User: The target is the galactitol-specific phosphotransferase enzyme IIB component from Anaerostipes.

Target sequence: MNRLINAMVACGSGIATSTVAAGNIQEIFDELGVRVQLTKCSISDIPANSDGMDIIFVTNNYRGEVPCPIINVTSFITGIKKDKTIEKIKETILDILKN

Starting minibinder: SNERARLAKIYKKRFFSLIKEFVEVSDDDAKAERARDKIGGVLKLMESVMSDKQMTRALREGKALAAKGLKEKAARKAASGEHN

A model of the two together, with the target as the first chain:
């Protein structure tokens, strides 16, 4: 039931935004007591790396097809509407673990 | 090098302007989503011309600007509610 979640954090070409986003995301998984493996990538890496992911977090809109839920986490960068984003992430994680 | 520095300054100013927009429209889901998307776009541009150190500083400043704006917005709403 509490299996390892494979997650991707995808941002632009640098690592500054993905580092901030990954920290916030790790705190959510820790709060839920859910094990996660977070991989930080650029958005251009999503097509090559999305297979095998349970969930993808992005700071830009991604318009391609992915085989799993994808959630925009720009609110972690700005600090605006963080609670709504956290709520969405928690709901999605729990849904993934139900099935 | 000078062109990268010039663009970094322009993109940072736009980032701060969009933060202010996002704060003001944050109660309207459709407008908030569009503002959020614009911010995502400028973040990508900033990353293309800024070092990680510059980017980290800009993000910190932007978050502080957002926090200040949200506090001021909440104060305006509280003052308005007190007159009702």
């Amino acid at each position: 039931m509490n299996r390892l979640i494979n997650a991707m954090v995808a941002c632009g070409s640098g690592i500054a935004t993905s580092t901030v986003a990954a920290g916030n995301i790790q705190e959510i998984f820790d709060e839920l007591g859910v094990r996660v493996q977070l991989t930080k990538c650029s958005i251009s890496d999503i097509p090559a790396n999305s297979d095998g992911m349970d969930i993808i977090f992005v700071t830009n809109n991604y318009r391609g097809e992915v085989p799993c839920p994808i959630i925009n986490v720009t609110s972690f960068i700005t600090g605006i509407k963080k609670d709504k984003t956290i709520e969405k992430i928690k709901e999605t994680i729990l849904d993934i673990l139900k099935n | 090098s000078n062109e990268r520095a010039r663009l970094a300054k322009i993109y940072k100013k736009r980032f701060f302007s969009l933060i202010k927009e996002f704060v003001e429209v944050s109660d309207d889901d459709a407008k908030a989503e569009r503002a959020r998307d614009k911010i995502g776009g400028v973040l990508k541009l900033m990353e293309s011309v800024m070092s990680d150190k510059q980017m980290t500083r800009a993000l910190r400043e932007g978050k502080a600007l957002a926090a200040k704006g949200l506090k001021e917005k909440a104060a305006r709403k509280a003052a308005s509610g007190e007159h009702n």

Model: The structures, and every verdict on whether a mutation strengthens, weakens or maintains binding, are computed rather than measured.

User: What happens with Arg36Glu and Asp52Glu in the binder?

Model: This variant scores far below the starting design, which remains the template. In helix 2, Arg36 lies against target Asn72 and Thr74; glutamate keeps Thr74, loses Asn72 and hydrogen-bonds to the Ser75 backbone. In helix 3, lengthening Asp52 removes its contact with target Ile15. Either loss could matter.

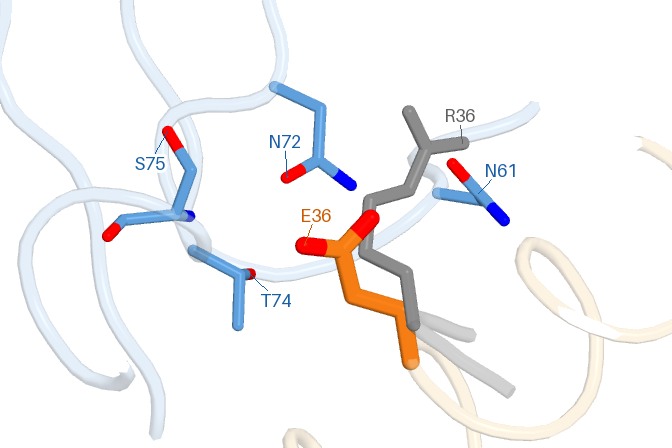
Arg36Glu near target Asn61, Asn72, Thr74 and Ser75, with the old side chain gray, the new orange and target residues blue. Throughout, dashed lines are the polar contacts of just the one model drawn; a bond that most other predictions lack is treated as absent in the text.

User: What about Ile39Gln with Leu59Tyr?

Model: The pair scores far below the template. Ile39 in helix 2 originally meets target Thr74 and Thr78, while Leu59 in helix 3 meets Ala16 and Thr17. The variant has no reliable pose, but added polarity may suit one or both patches poorly.

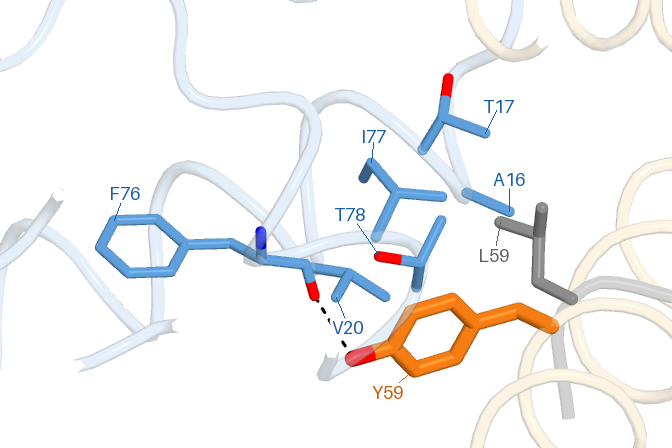
Leu59Tyr near target Ala16, Thr17, Val20 and Ile77.

User: And Val23Phe with Gly40Met?

Model: That also scores far below the template. Val23 in helix 1 only grazes target Ile80, as Gly40 in helix 2 does Thr59 and Asn60. Both replacements are larger, but without a dependable pose the cause is unclear.

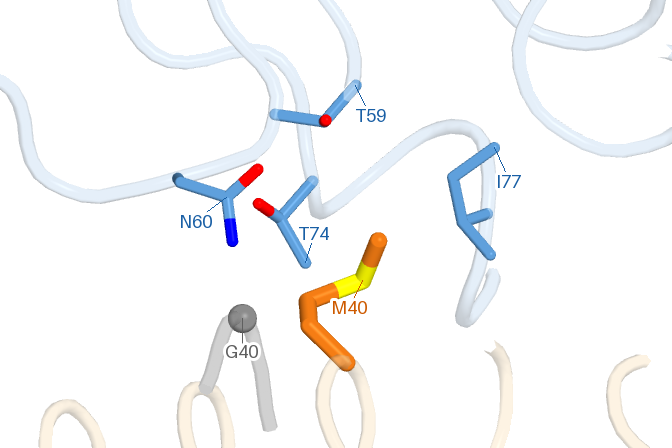
Gly40Met near target Thr59, Asn60, Thr74 and Ile77.

User: How do Ser26Asp and Ser48Thr fare?

Model: They score about level with the template and are not kept. Loop residue 26 retains its backbone hydrogen bond to target Lys81, and residue 48 still skims target Ser13. Elsewhere, gains and losses may cancel: binder Asp27 gains a salt bridge to target Lys84, for example, while Asp29 loses one to Lys81.

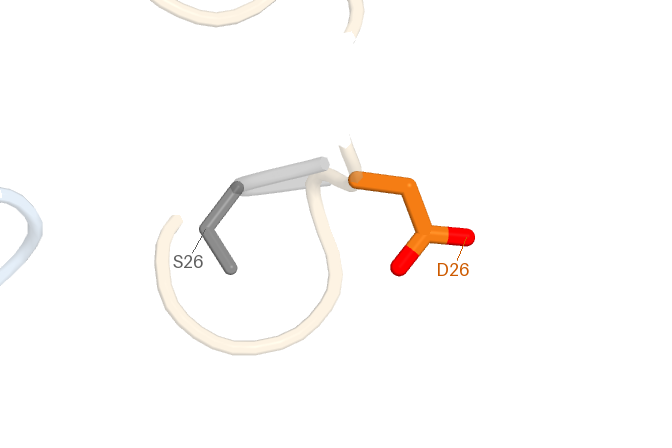
Ser26Asp, with the old binder laid onto the new pose.

User: What if Leu43Thr accompanies Leu59Tyr?

Model: The variant scores far below the template and cannot be placed confidently. Leu43 in helix 2 normally rests against target Ile77, a hydrophobic contact that smaller, polar threonine may weaken. Tyr59 appears in two poor variants, but never alone.

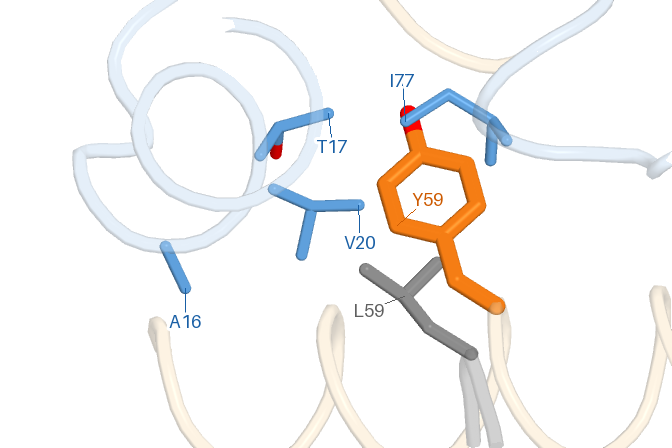
Leu59Tyr beside target Ala16, Thr17, Val20 and Ile77.

User: And Gly40Ala with Ala66Tyr?

Model: Far below the template again, with an uncertain pose. Ala66 in helix 3 sits against target Ile80, where tyrosine may be too bulky, though the added methyl at position 40 could contribute.

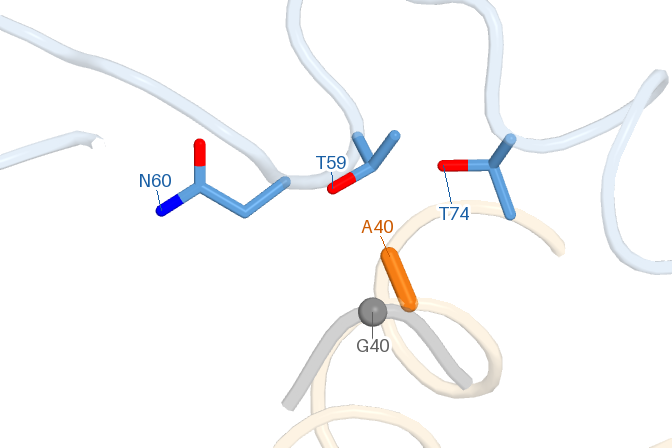
Gly40Ala near target Thr59, Asn60 and Thr74.

User: What do Ser26Phe and Glu47Ser do?

Model: They score below the template. Glu47 in helix 2 hydrogen-bonds to target Thr17 and the Gly12 and Ser13 backbone; serine merely touches Ser13, probably lacking the reach and charge this loop favors. Phe26 trades its hydrogen bond for packing against target Ile80 and Lys81, and binder Asp29 loses both salt bridges.

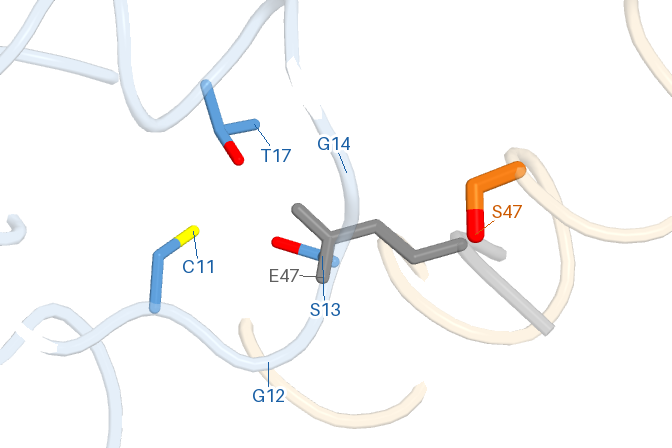
Glu47Ser beside target Gly12, Ser13, Gly14 and Thr17.

User: How about Ile19His and Lys63Leu?

Model: This variant scores below the template. Residue 19 in helix 1 still contacts target Thr78, and Leu63 in helix 3 now joins it. Farther away, binder Glu47 loses its bond to target Ser13, and binder Met55 leaves Ala16, suggesting a shifted fit.

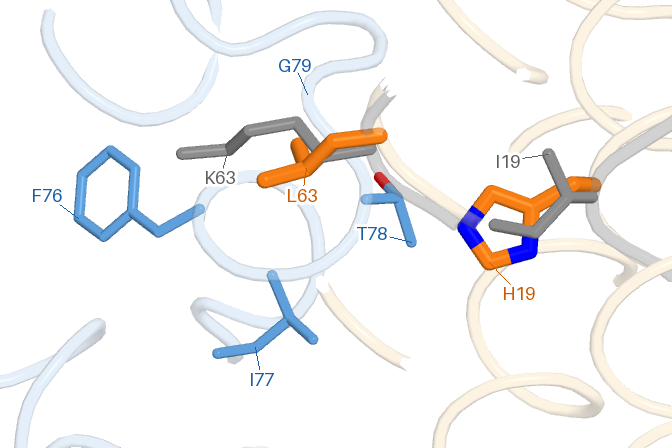
Lys63Leu and Ile19His near target Phe76, Ile77, Thr78 and Gly79.

User: And Asp29Asn with Glu47Gln?

Model: The two amides score below the template. In helix 2, Asp29's salt bridges to target Lys81 and Lys84 give way to a hydrogen bond with Lys81. Gln47 touches target Ser13 and Gly14 but loses glutamate's hydrogen bonds. Since size hardly changes, negative charge probably matters at one or both positions.

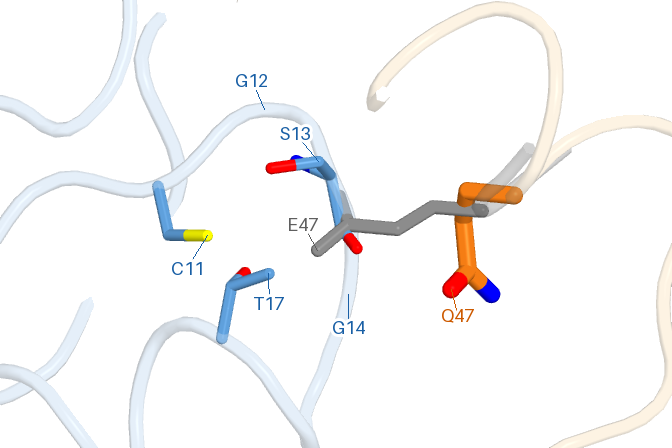
Glu47Gln beside target Gly12, Ser13, Gly14 and Thr17.

User: What comes of Ile39Arg with Ser48Thr?

Model: It scores far below the template, with no trustworthy pose. Thr48 is tolerated in an earlier pairing, so suspicion falls on arginine, a long, charged replacement for the isoleucine against target Thr74 and Thr78.

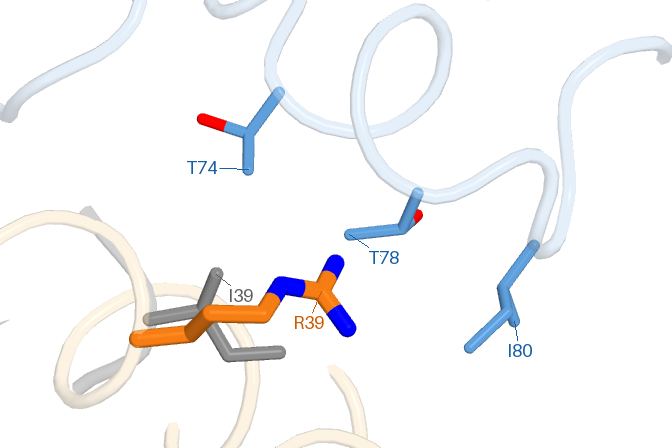
Ile39Arg laid onto the template's pose, near target Thr74, Thr78 and Ile80.

User: What about Phe22Leu and Leu70Tyr?

Model: Together they score far below the template. Phe22 in helix 1 leans on target Ile80, which Leu70 in helix 3 just brushes. The fit around Ile80 may be disturbed, but the new pose is too uncertain to tell.

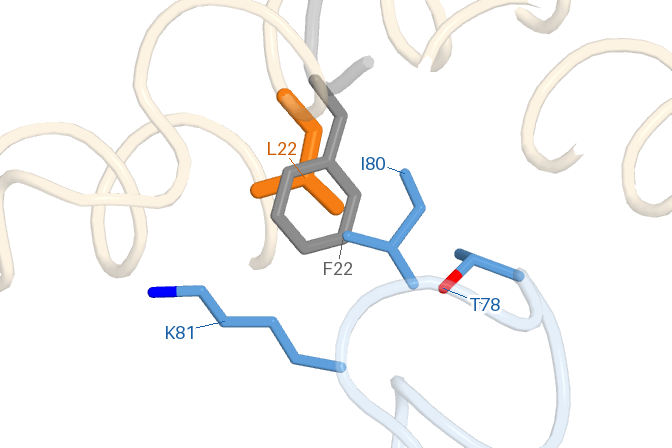
Phe22Leu near target Thr78, Ile80 and Lys81.

User: And Phe22Glu with Lys44Ser?

Model: This variant scores above the template and replaces it. Glu22 still contacts target Ile80, so a ring is not required there. Residue 44 in helix 2 remains at the fringe of target Asn60. The contacts do not explain the gain; some even disappear, including binder Asp29's bridge to target Lys81.

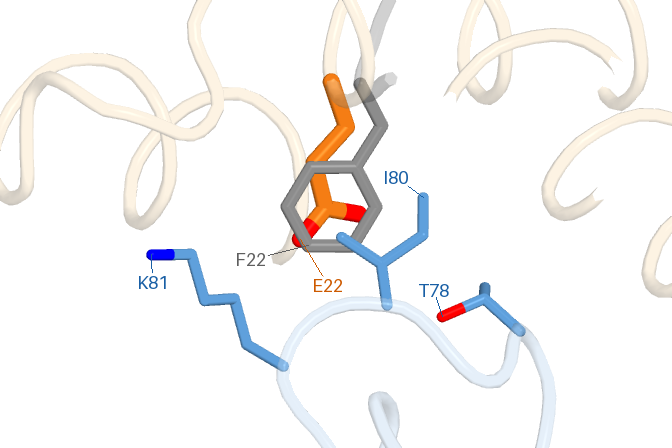
Phe22Glu near target Thr78, Ile80 and Lys81.

User: On that template, what do Ile39Asn and Glu47Tyr do?

Model: They score far below it, and no reliable pose emerges. Asparagine may weaken packing against target Thr74 and Thr78, while tyrosine removes the carboxylate that bonds to target Gly12, Ser13 and Thr17.

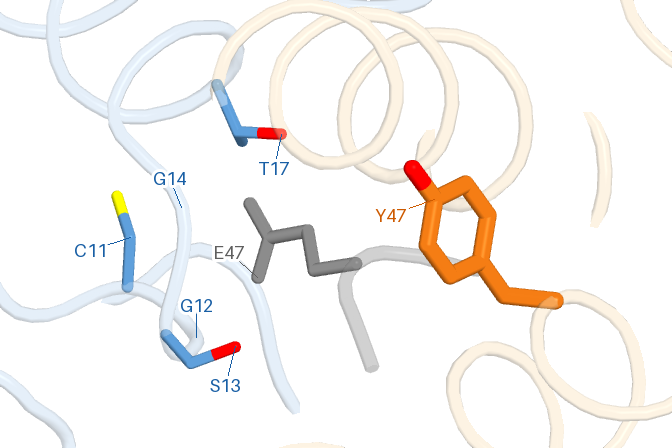
Glu47Tyr laid onto the template's pose, near target Gly12, Ser13, Gly14 and Thr17.

User: How do Ser26Val and Ser44Val fare?

Model: Scoring above the template, they are both carried forward. Ser26 hardly reaches target Lys81 in the previous template, whereas Val26 packs against it and makes a backbone hydrogen bond. Val44 grazes target Ile43 and Asn60. Binder Asp29 regains its Lys81 bridge and binder Leu70 meets target Ile80, so a closer fit along this target loop may explain the gain.

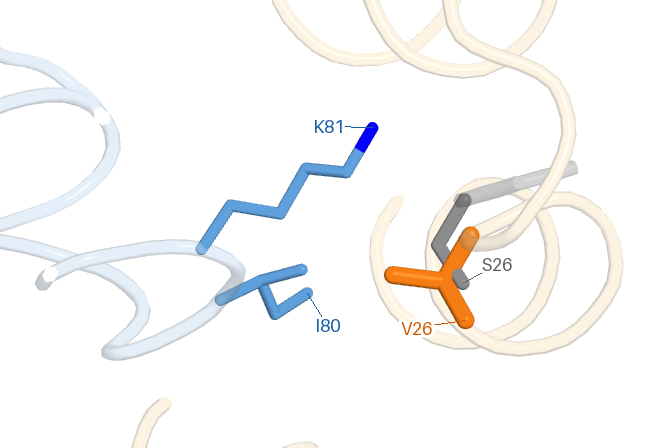
Ser26Val beside target Ile80 and Lys81.

User: What about Val26Asp with Met55Leu?

Model: That scores below the template. Leu55 in helix 3 keeps target Ala16 and adds Gly14, but Asp26 nearly loses target Lys81. Binder Asp29 loses both salt bridges, although Asp27 gains one to target Lys84. Aspartate is tolerated earlier in place of serine, so the cost here may be losing valine's packing.

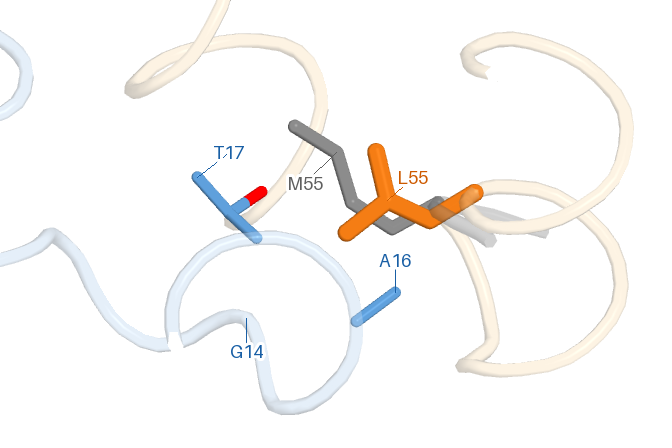
Met55Leu near target Gly14, Ala16 and Thr17.

User: And Gly40Asp with Leu59Phe?

Model: The variant scores roughly even with the template, which stays. Asp40 packs against target Thr59, Asn60 and Thr74, which glycine only skims, and hydrogen-bonds to Asn72 and Thr74. Phe59 keeps leucine's contacts and adds target Val20. Both positions can therefore accept larger residues, but contacts lost by binder Asp29, Ile39 and Glu47 may offset the gains.

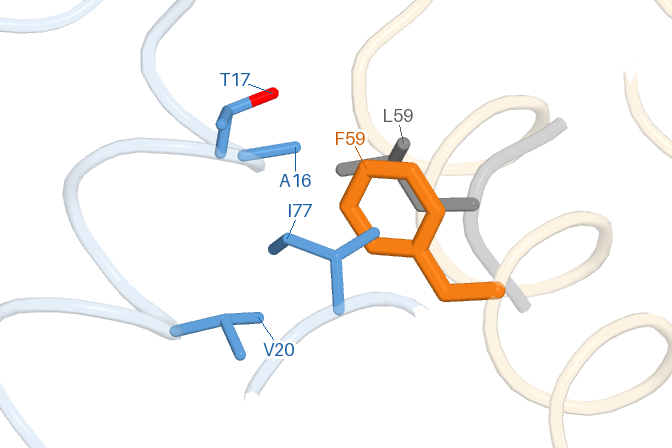
Leu59Phe near target Ala16, Thr17, Val20 and Ile77.

User: What happens with Lys31Gly and Gly41Ala?

Model: This pair in helix 2 scores above the template and is kept. Residue 31 has no stable target contact before or after. Ala41, unlike glycine, makes a backbone hydrogen bond to target Asn60, and binder Glu47 gains a bond to the target's Gly14 backbone. Alanine may steady the helix, though neither mutation is tested alone.

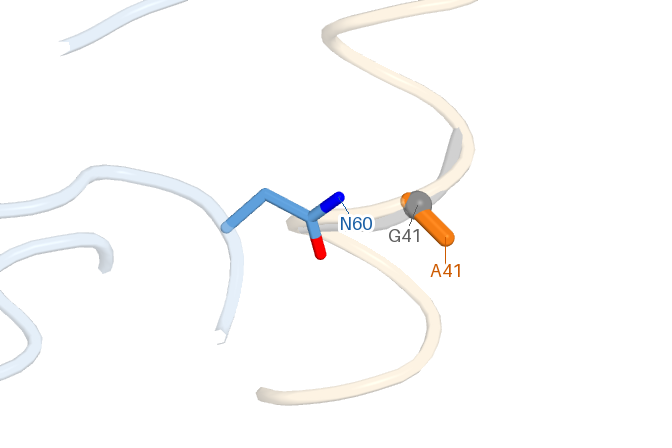
Gly41Ala beside target Asn60.

User: Which design is best overall?

Model: The one carrying Phe22Glu, Ser26Val, Lys31Gly, Gly41Ala and Lys44Val. It scores far above the start, and its interface is predicted with confidence.

Final sequence: SNERARLAKIYKKRFFSLIKEEVEVVDDDAGAERARDKIGAVLVLMESVMSDKQMTRALREGKALAAKGLKEKAARKAASGEHN

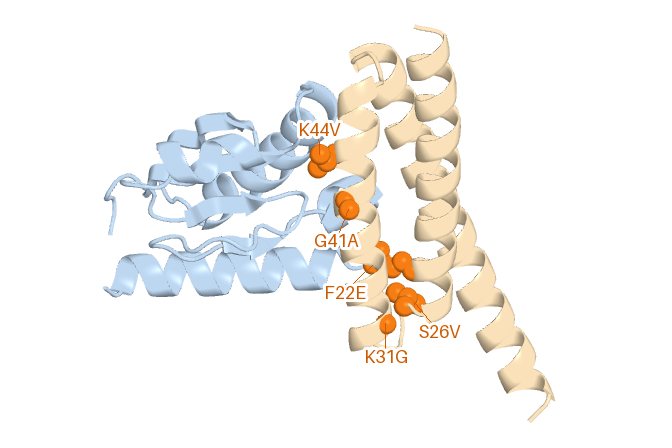
The final complex, with the target pale blue, the binder pale orange and side chains that differ from the start as orange spheres.

User: What does this target want from a binder?

Model: The predictions favor two acidic anchors on the binder: Glu47 at the target's Gly12 to Gly14 loop and Thr17, and Asp29 facing target Lys81 and Lys84. They also favor nonpolar packing, with binder Ile39 against target Thr74 and Thr78, Leu43 against Ile77, Met55 and Leu59 around Ala16, and small Ala66 against Ile80.

Around that core, the best model places binder Val26 at target Lys81, Glu22 at Ile80, and compact Ala41 and Val44 at Asn60. It retains binder Arg36 at target Asn72 and Thr74, Asp37 at Asn61, and Asp52 at Ile15.

The predictions disfavor variants that remove the anchors' charges, put polar residues at binder positions 39 or 43, reverse the charge at 36, or introduce tyrosine at 59, 66 or 70. Because the mutations all come in pairs, each single-position preference remains an inference.